The target is a CoA-binding domain protein from Aminomonas paucivorans.

Target sequence: MTFEDIVRKWVCVPSRVALVGASPREDRPVSGIQAYLQARGFTVYPVNPAYRGASLGGVPCLGGLEDLPGPVDLVVLFLSPEKQAEALHQVRRLSPTPVVWFQPGAENPLGAENLRREGVEVVEDCILATHKRLCGKA

Starting nanobody, numbered sequentially rather than by an antibody scheme: QVQLVETGGGLVQPGGSLRLSCTASGFNFSSYILTWYRQAPGKQRELVAVIYPGGGRTNYTDSVRGRFTISRDNTKNMVYLQMNSLKPEDTAVYYCNVYGSKSWGQGTQVTVSS

This is the structural model for those sequences.
Amino acid sequence: MTFEDIVRKWVCVPSRVALVGASPREDRPVSGIQAYLQARGFTVYPVNPAYRGASLGGVPCLGGLEDLPGPVDLVVLFLSPEKQAEALHQVRRLSPTPVVWFQPGAENPLGAENLRREGVEVVEDCILATHKRLCGKA
Amino acid sequence: QVQLVETGGGLVQPGGSLRLSCTASGFNFSSYILTWYRQAPGKQRELVAVIYPGGGRTNYTDSVRGRFTISRDNTKNMVYLQMNSLKPEDTAVYYCNVYGSKSWGQGTQVTVSS
Repeated sequence: MTFEDIVRKWVCVPSRVALVGASPREDRPVSGIQAYLQARGFTVYPVNPAYRGASLGGVPCLGGLEDLPGPVDLVVLFLSPEKQAEALHQVRRLSPTPVVWFQPGAENPLGAENLRREGVEVVEDCILATHKRLCGKA
Repeated sequence: QVQLVETGGGLVQPGGSLRLSCTASGFNFSSYILTWYRQAPGKQRELVAVIYPGGGRTNYTDSVRGRFTISRDNTKNMVYLQMNSLKPEDTAVYYCNVYGSKSWGQGTQVTVSS
């Protein structure tokens, strides 16, 4: 799928999203993005082993992607690249394989290249900015 | 338009070394993730090495790890690739770029042959 196809299918229409690197701290970009997506009808699964079982954005935080209750359409990474290895390993075990979305600050050129070679759809952009820019003013 | 200039390629025997250099005309590298790619005949261009803006963090594809070293000099607006212990499978045209750019230079040919 192209970037435009991914955006039309999974960003401009509410979808199921795992946020890897979720935080209770309001000064973290992930917290604002969680709130933004939930307000627009997305099903959001915050994921962070440090906050397993805590309520983030009114939902339980998962310890890892292996704890997801079902398929997701997007896995959005907020982790710096040196902290991504386990999440990228876990993503490969999800079925169907979600789009892997790298946020600003999470850029991992070799990780993204490797996923693409395996046939995984990859986006490198800010999901909030993408939604605001491309999904109309509805 | 950014024009990338790669230099330092050549013919070298197996086990030899080369140092590639790259700059861009009219564009400053200092805040960007910089990369080296290579393209062997009949193959797709592949990412080889990555260096982050702070200069202390790097990454490499497995086939070159321990043999190639990417570095940058922001005062000279340069990125480098030191290639040691060269093998015939390293034969390719090598390209530098800013990560995410679709504009490519001419590259520099590296040929490893006995």

No binding was measured; every structure and outcome here is a computed prediction.

Should we expect changing the binder's tyrosine 32 to serine, in CDR1, to leave binding intact or alter it?

Result: It alters predicted binding for the better. Neither side chain keeps a steady hold on the target, but elsewhere the binder's Tyr52 now rests against target Pro109, and its Arg57 against target Glu82. The benefit may be indirect, with the smaller residue letting nearby loops settle. This variant becomes the template, the best design so far, on which further changes are made.

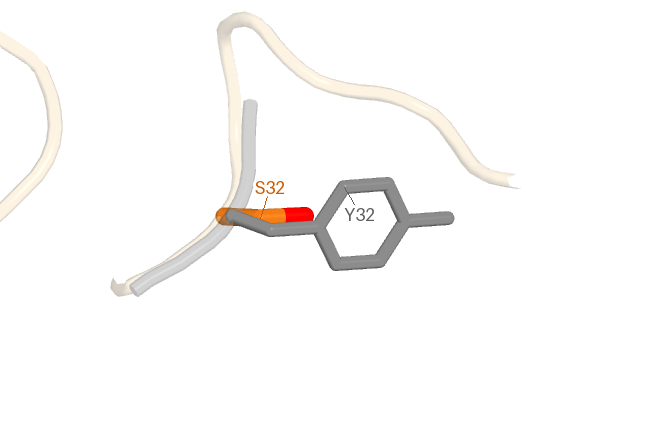
Tyrosine 32 to serine, with the old side chain gray and the new one orange; target residues, blue in these close-ups, are too distant to appear. The close-ups each come from a single predicted structure, whose polar contacts are dashed; the text goes by what most predictions agree on, which may be fewer bonds.

Is the variant with tyrosine 52 to arginine, in CDR2, a worse binder than the template?

Result: Yes, it is predicted to be far worse. Tyr52 lies against the target's Pro81 and Pro109 and hydrogen bonds to the backbone of its Glu107. With arginine, the binder cannot be placed reliably. Aromatic rings sit well against prolines, and a flexible, charged chain is probably a poor substitute.

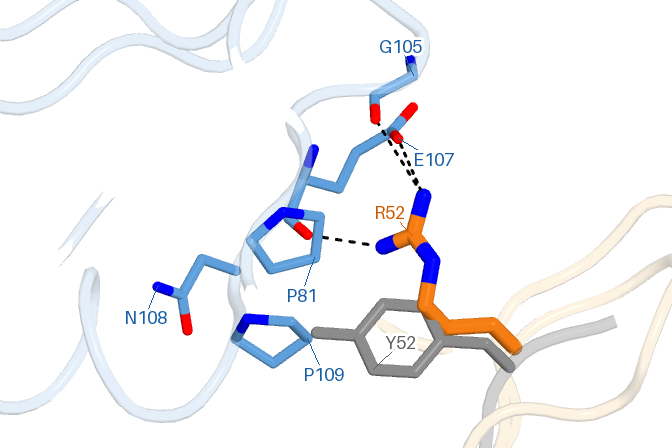
Tyrosine 52 to arginine, beside target Pro81, Glu107 and Pro109.

Suppose you are deciding whether to order the variant with valine 50 to isoleucine, in CDR2. Does it bind better or worse than the template?

Result: Worse; predicted binding drops sharply. Val50 nestles against Pro109 and Leu110, a hydrophobic patch on a target helix. Isoleucine adds just one carbon, yet no dependable binding arrangement emerges, which suggests there is little spare room.

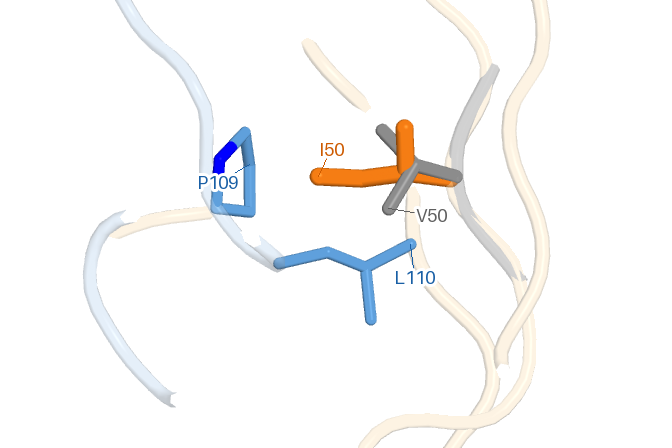
Valine 50 to isoleucine, overlaid on the template's pose near target Pro109 and Leu110.

Which tag fits tyrosine 99 to isoleucine, in CDR3: better, worse or tie?

Result: Worse, by a wide predicted margin. Tyr99 touches the target's Pro109 and Glu124, a strand residue to which it also hydrogen bonds. Isoleucine has neither the ring nor the hydroxyl, and the variant's position on the target becomes uncertain.

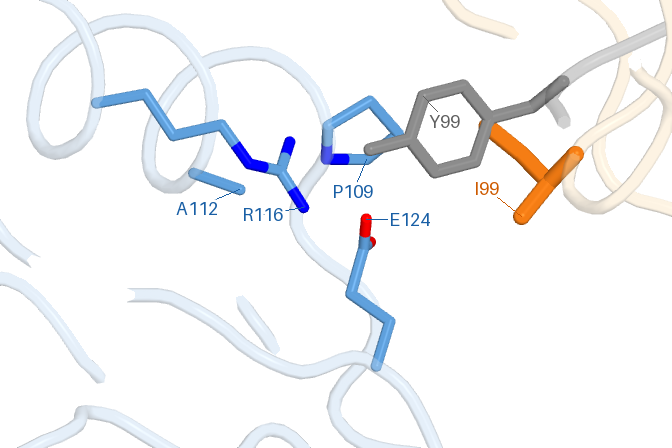
Tyrosine 99 to isoleucine, with target Pro109, Ala112, Arg116 and Glu124.

Would you expect tyrosine 52 to leucine to preserve binding or change it?

Result: It changes predicted binding greatly, for the worse. No convincing complex forms. Leucine is hydrophobic but cannot reproduce tyrosine's flat face between the target's prolines or its bond to the Glu107 backbone, so greasiness alone seems insufficient.

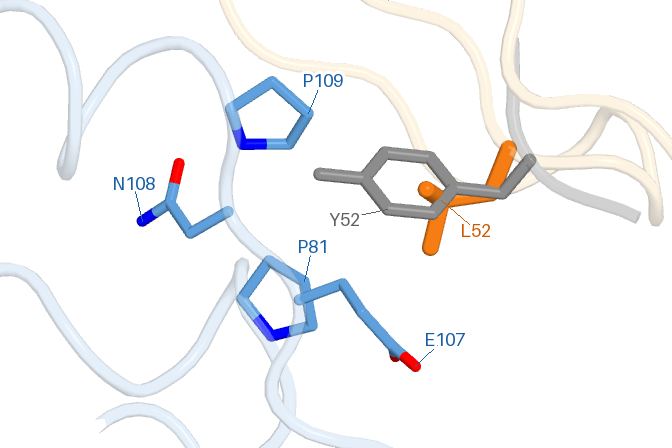
Tyrosine 52 to leucine, near target Pro81, Glu107, Asn108 and Pro109.

Does arginine 57 to methionine, in CDR2, make a worse binder than the template?

Result: No, the two are predicted to be comparable. Arg57 lies along Glu82, in a target loop, and forms a salt bridge with it. Methionine gives up the charge pairing but still touches Glu82 and adds the neighbouring Pro81. The salt bridge appears replaceable, though the template stays as it is.

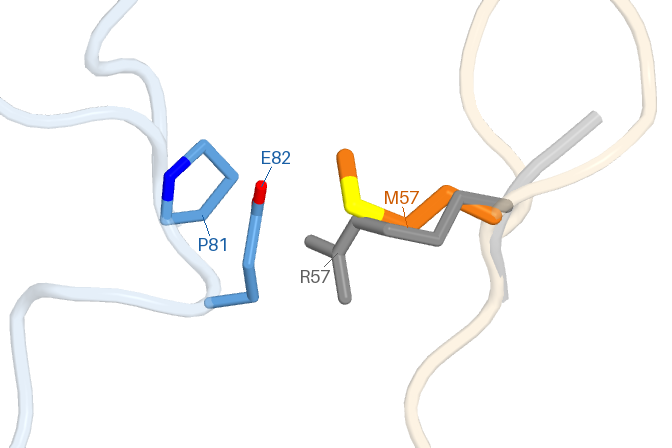
Arginine 57 to methionine, beside target Pro81 and Glu82.

If you ordered the variant with valine 50 to methionine, would it bind better or worse than the template?

Result: Worse; modelled binding falls steeply. Valine's fit against target Pro109 and Leu110 gives way to an ill-defined complex. Methionine is flexible where isoleucine is branched, but both are larger than valine, so crowding is a plausible shared cause.

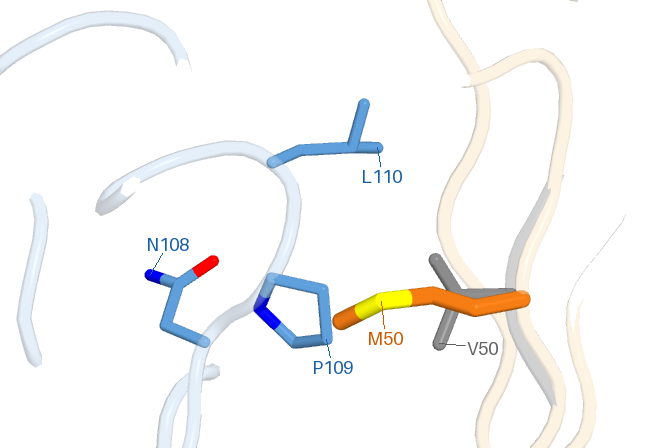
Valine 50 to methionine, superimposed on the template's pose by target Asn108, Pro109 and Leu110.

Better, worse or tie: how would you tag arginine 57 to valine?

Result: Worse, in the prediction. Valine loses the salt bridge to target Glu82 and, unlike methionine, makes no lasting contact in exchange. It is probably too short to reach.

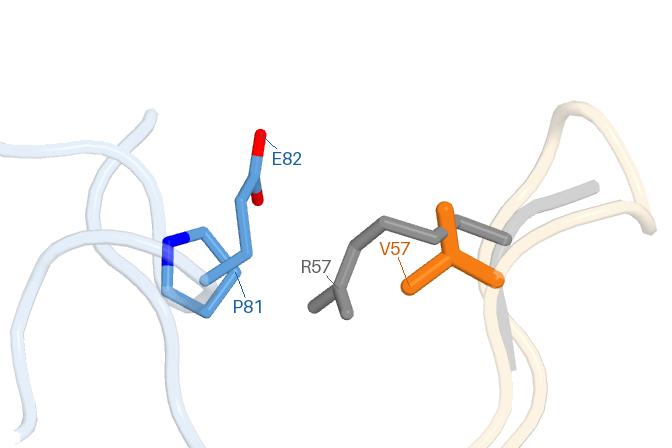
Arginine 57 to valine, with target Pro81 and Glu82.

Should tyrosine 99 to leucine leave binding as it is, or shift it?

Result: It shifts predicted binding far downward. Like isoleucine, leucine leaves the binder without a trustworthy placement. Moving the branch point does not help, which points to a need for tyrosine's ring against target Pro109, its hydrogen bond to Glu124, or both.

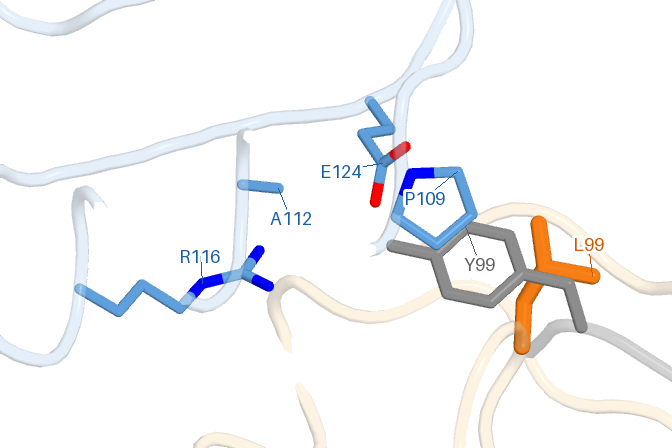
Tyrosine 99 to leucine, among target Pro109, Ala112, Arg116 and Glu124.

Is the variant with arginine 57 to asparagine weaker than the template?

Result: Yes, it is predicted to be weaker. Asparagine hydrogen bonds to target Glu82 but no longer lies along it or pairs with its charge. Since uncharged methionine holds its own, the missing surface contact may matter more than the missing charge.

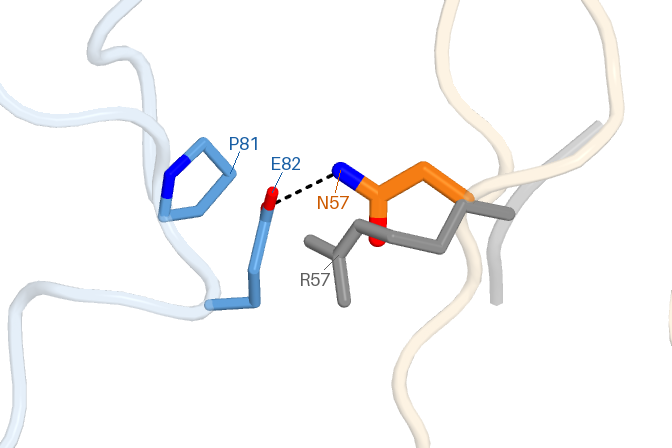
Arginine 57 to asparagine, next to target Pro81 and Glu82.

You are weighing an order for asparagine 59 to tryptophan, in CDR2. Does it bind better or worse than the template?

Result: Worse; expected binding drops heavily. Asn59 rests against target Leu110. A large hydrophobic ring might seem a natural partner for leucine, but the variant finds no reliable way to dock, perhaps because tryptophan is too bulky for the space.

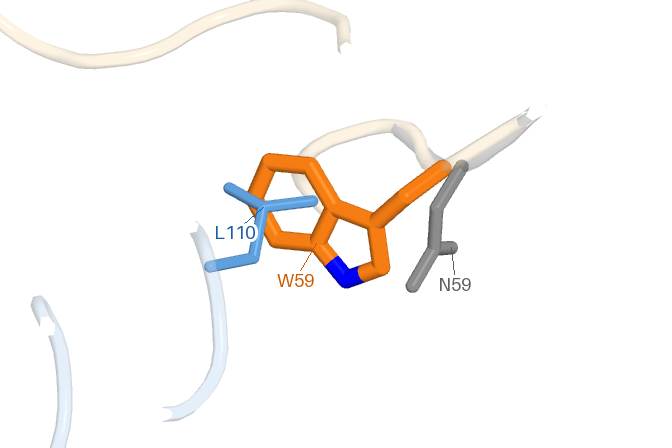
Asparagine 59 to tryptophan, laid onto the template's pose beside target Leu110.

What tag does arginine 57 to leucine earn: better, worse or tie?

Result: Better, as modelled. The salt bridge goes, but leucine stays in contact with target Glu82, whose side-chain carbons offer a small nonpolar surface. Leucine may cover that surface with less flexibility to lose than arginine or methionine, although the contacts alone do not explain its advantage. Leu57 joins Ser32 in the template.

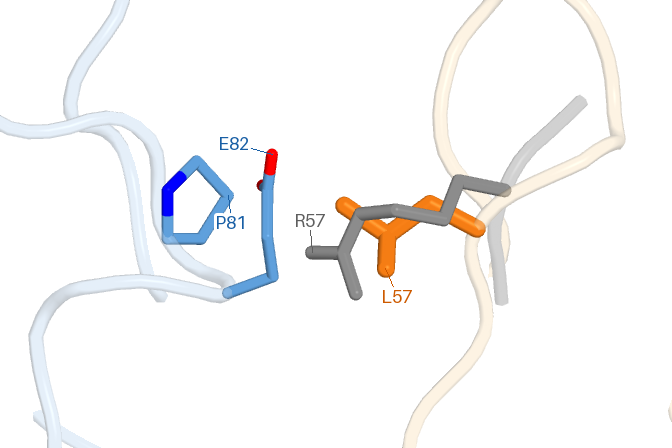
Arginine 57 to leucine, alongside target Pro81 and Glu82.

Do you expect leucine 57 to alanine to leave binding intact or change it?

Result: It changes predicted binding much for the worse. Leucine's contact with target Glu82 disappears, and alanine makes no steady replacement. As with valine, a nonpolar side chain seems to be of little use unless it reaches the target.

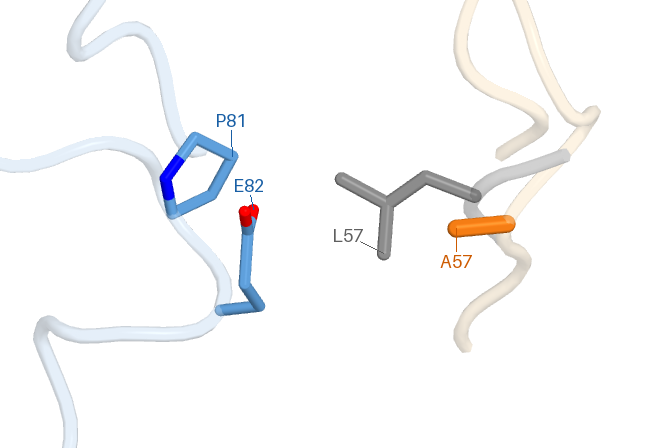
Leucine 57 to alanine, near target Pro81 and Glu82.

With Leu57 in place, is tyrosine 52 to leucine worse than the template?

Result: Yes, far worse in the prediction. Tyrosine's contacts with target Pro81, Pro109 and the Glu107 backbone again give way to an uncertain complex. The gain at position 57 apparently cannot make up for losing them.

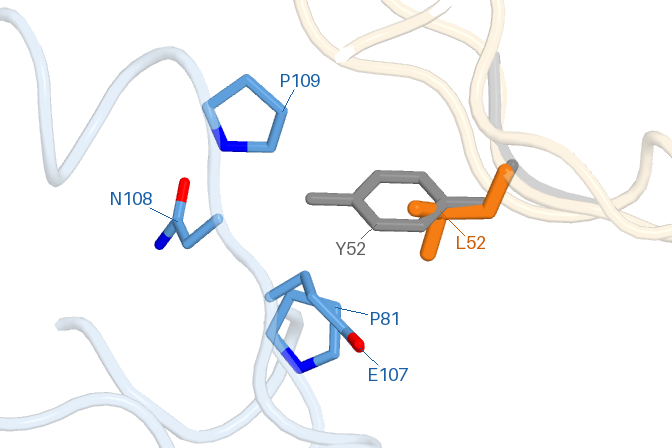
Tyrosine 52 to leucine, overlaid on the template's pose with target Pro81, Glu107, Asn108 and Pro109.

Before ordering tyrosine 99 to threonine, would you judge it a better or worse binder than the template?

Result: Worse; computed binding falls a long way. Threonine keeps a hydroxyl, yet no credible binding arrangement results. It is probably too short to span target Pro109 and Glu124 as tyrosine does, so having the same functional group is not enough.

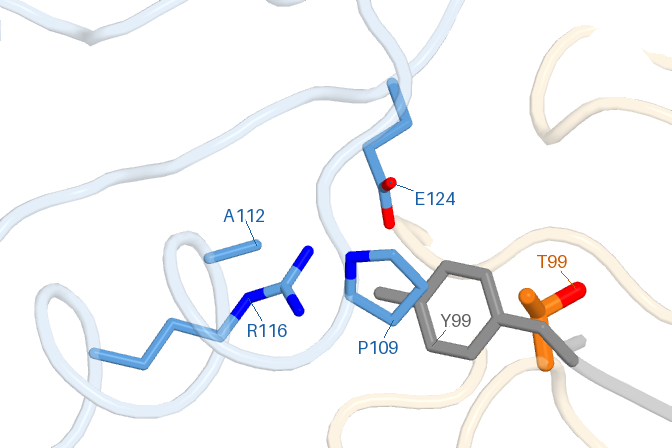
Tyrosine 99 to threonine, with target Pro109, Ala112, Arg116 and Glu124.

On the Leu57 template, would you tag tyrosine 52 to arginine as better, worse or tie?

Result: Worse, and predicted to be much so. This time the contacts can be read: arginine touches target Pro81, hydrogen bonds to the backbones of Gly105 and Glu107, and forms a salt bridge with Glu107, but loses Pro109. The added polar bonds do not compensate, suggesting that the ring's fit matters more.

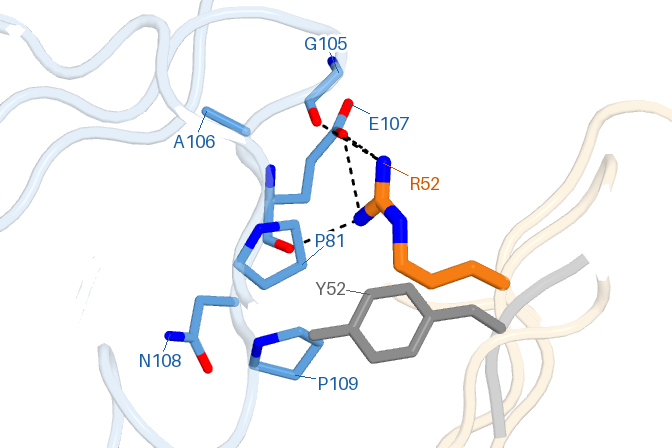
Tyrosine 52 to arginine, with target Pro81, Gly105, Glu107 and Pro109 among the surrounding residues.

Should we expect glycine 100 to arginine, in CDR3, to leave binding intact or alter it?

Result: It alters predicted binding for the better. Gly100 has no steady contact with the target, whereas arginine lies against target Glu124 and hydrogen bonds to its backbone. No salt bridge appears, so the gain likely comes from extending the interface beside the binder's Tyr99 without giving up an existing side chain. Arg100 is kept.

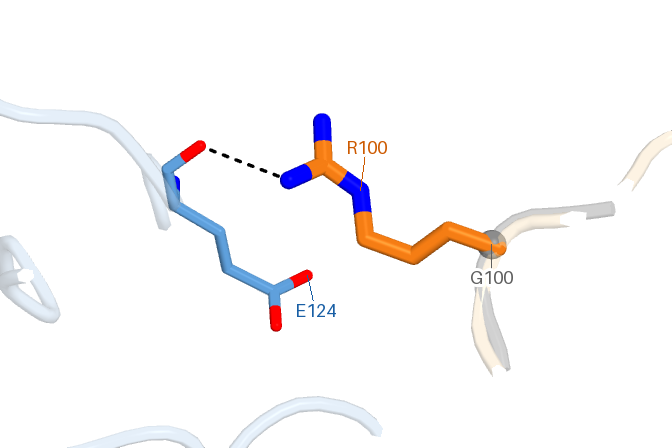
Glycine 100 to arginine, beside target Glu124.

The best design overall combines tyrosine 32 to serine, arginine 57 to leucine and glycine 100 to arginine. It is predicted to bind far better than the starting nanobody, with moderate confidence in the modelled interface.

Final sequence: QVQLVETGGGLVQPGGSLRLSCTASGFNFSSSILTWYRQAPGKQRELVAVIYPGGGLTNYTDSVRGRFTISRDNTKNMVYLQMNSLKPEDTAVYYCNVYRSKSWGQGTQVTVSS

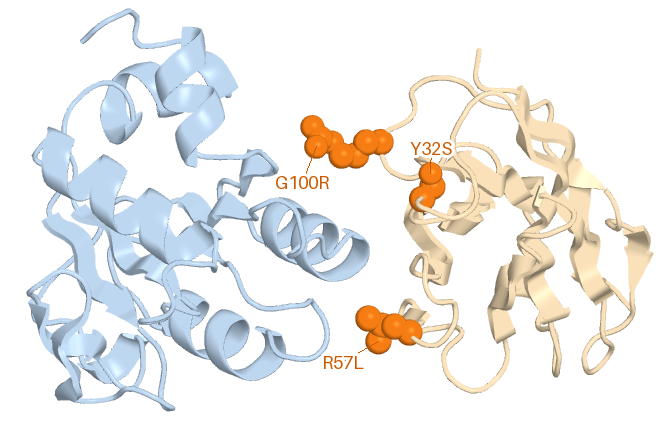
The whole final complex, with the target pale blue, the binder pale orange and the side chains that differ from the start as orange spheres.

For this target, the predictions favor a close fit around its Pro109 and Leu110, supplied by the binder's Leu47, Val50, Asn59 and Tyr99, with Ile33 against target Glu107. Leu47 and Ile33 are not varied here, so their preferences remain open. Keep binder position 50 small and hydrophobic, since even isoleucine fares badly, and avoid tryptophan's bulk at 59.

They also favor tyrosine at both 52 and 99, each combining ring contact with a hydrogen bond. In the final design, Tyr52 meets target Pro81 and the Glu107 backbone, while Tyr99 meets target Pro109 and Glu124. Avoid leucine or arginine at 52, and isoleucine, leucine or threonine at 99; other aromatics are untested.

The predicted gains lie around that core: serine at binder position 32, away from direct contact; leucine at 57, long enough to lie against target Glu82 where alanine, valine and asparagine do not; and arginine at 100, reaching target Glu124 and its backbone. Avoid trading a close-fitting side chain for a charge pair, because at both 52 and 57 the favored residue makes no salt bridge.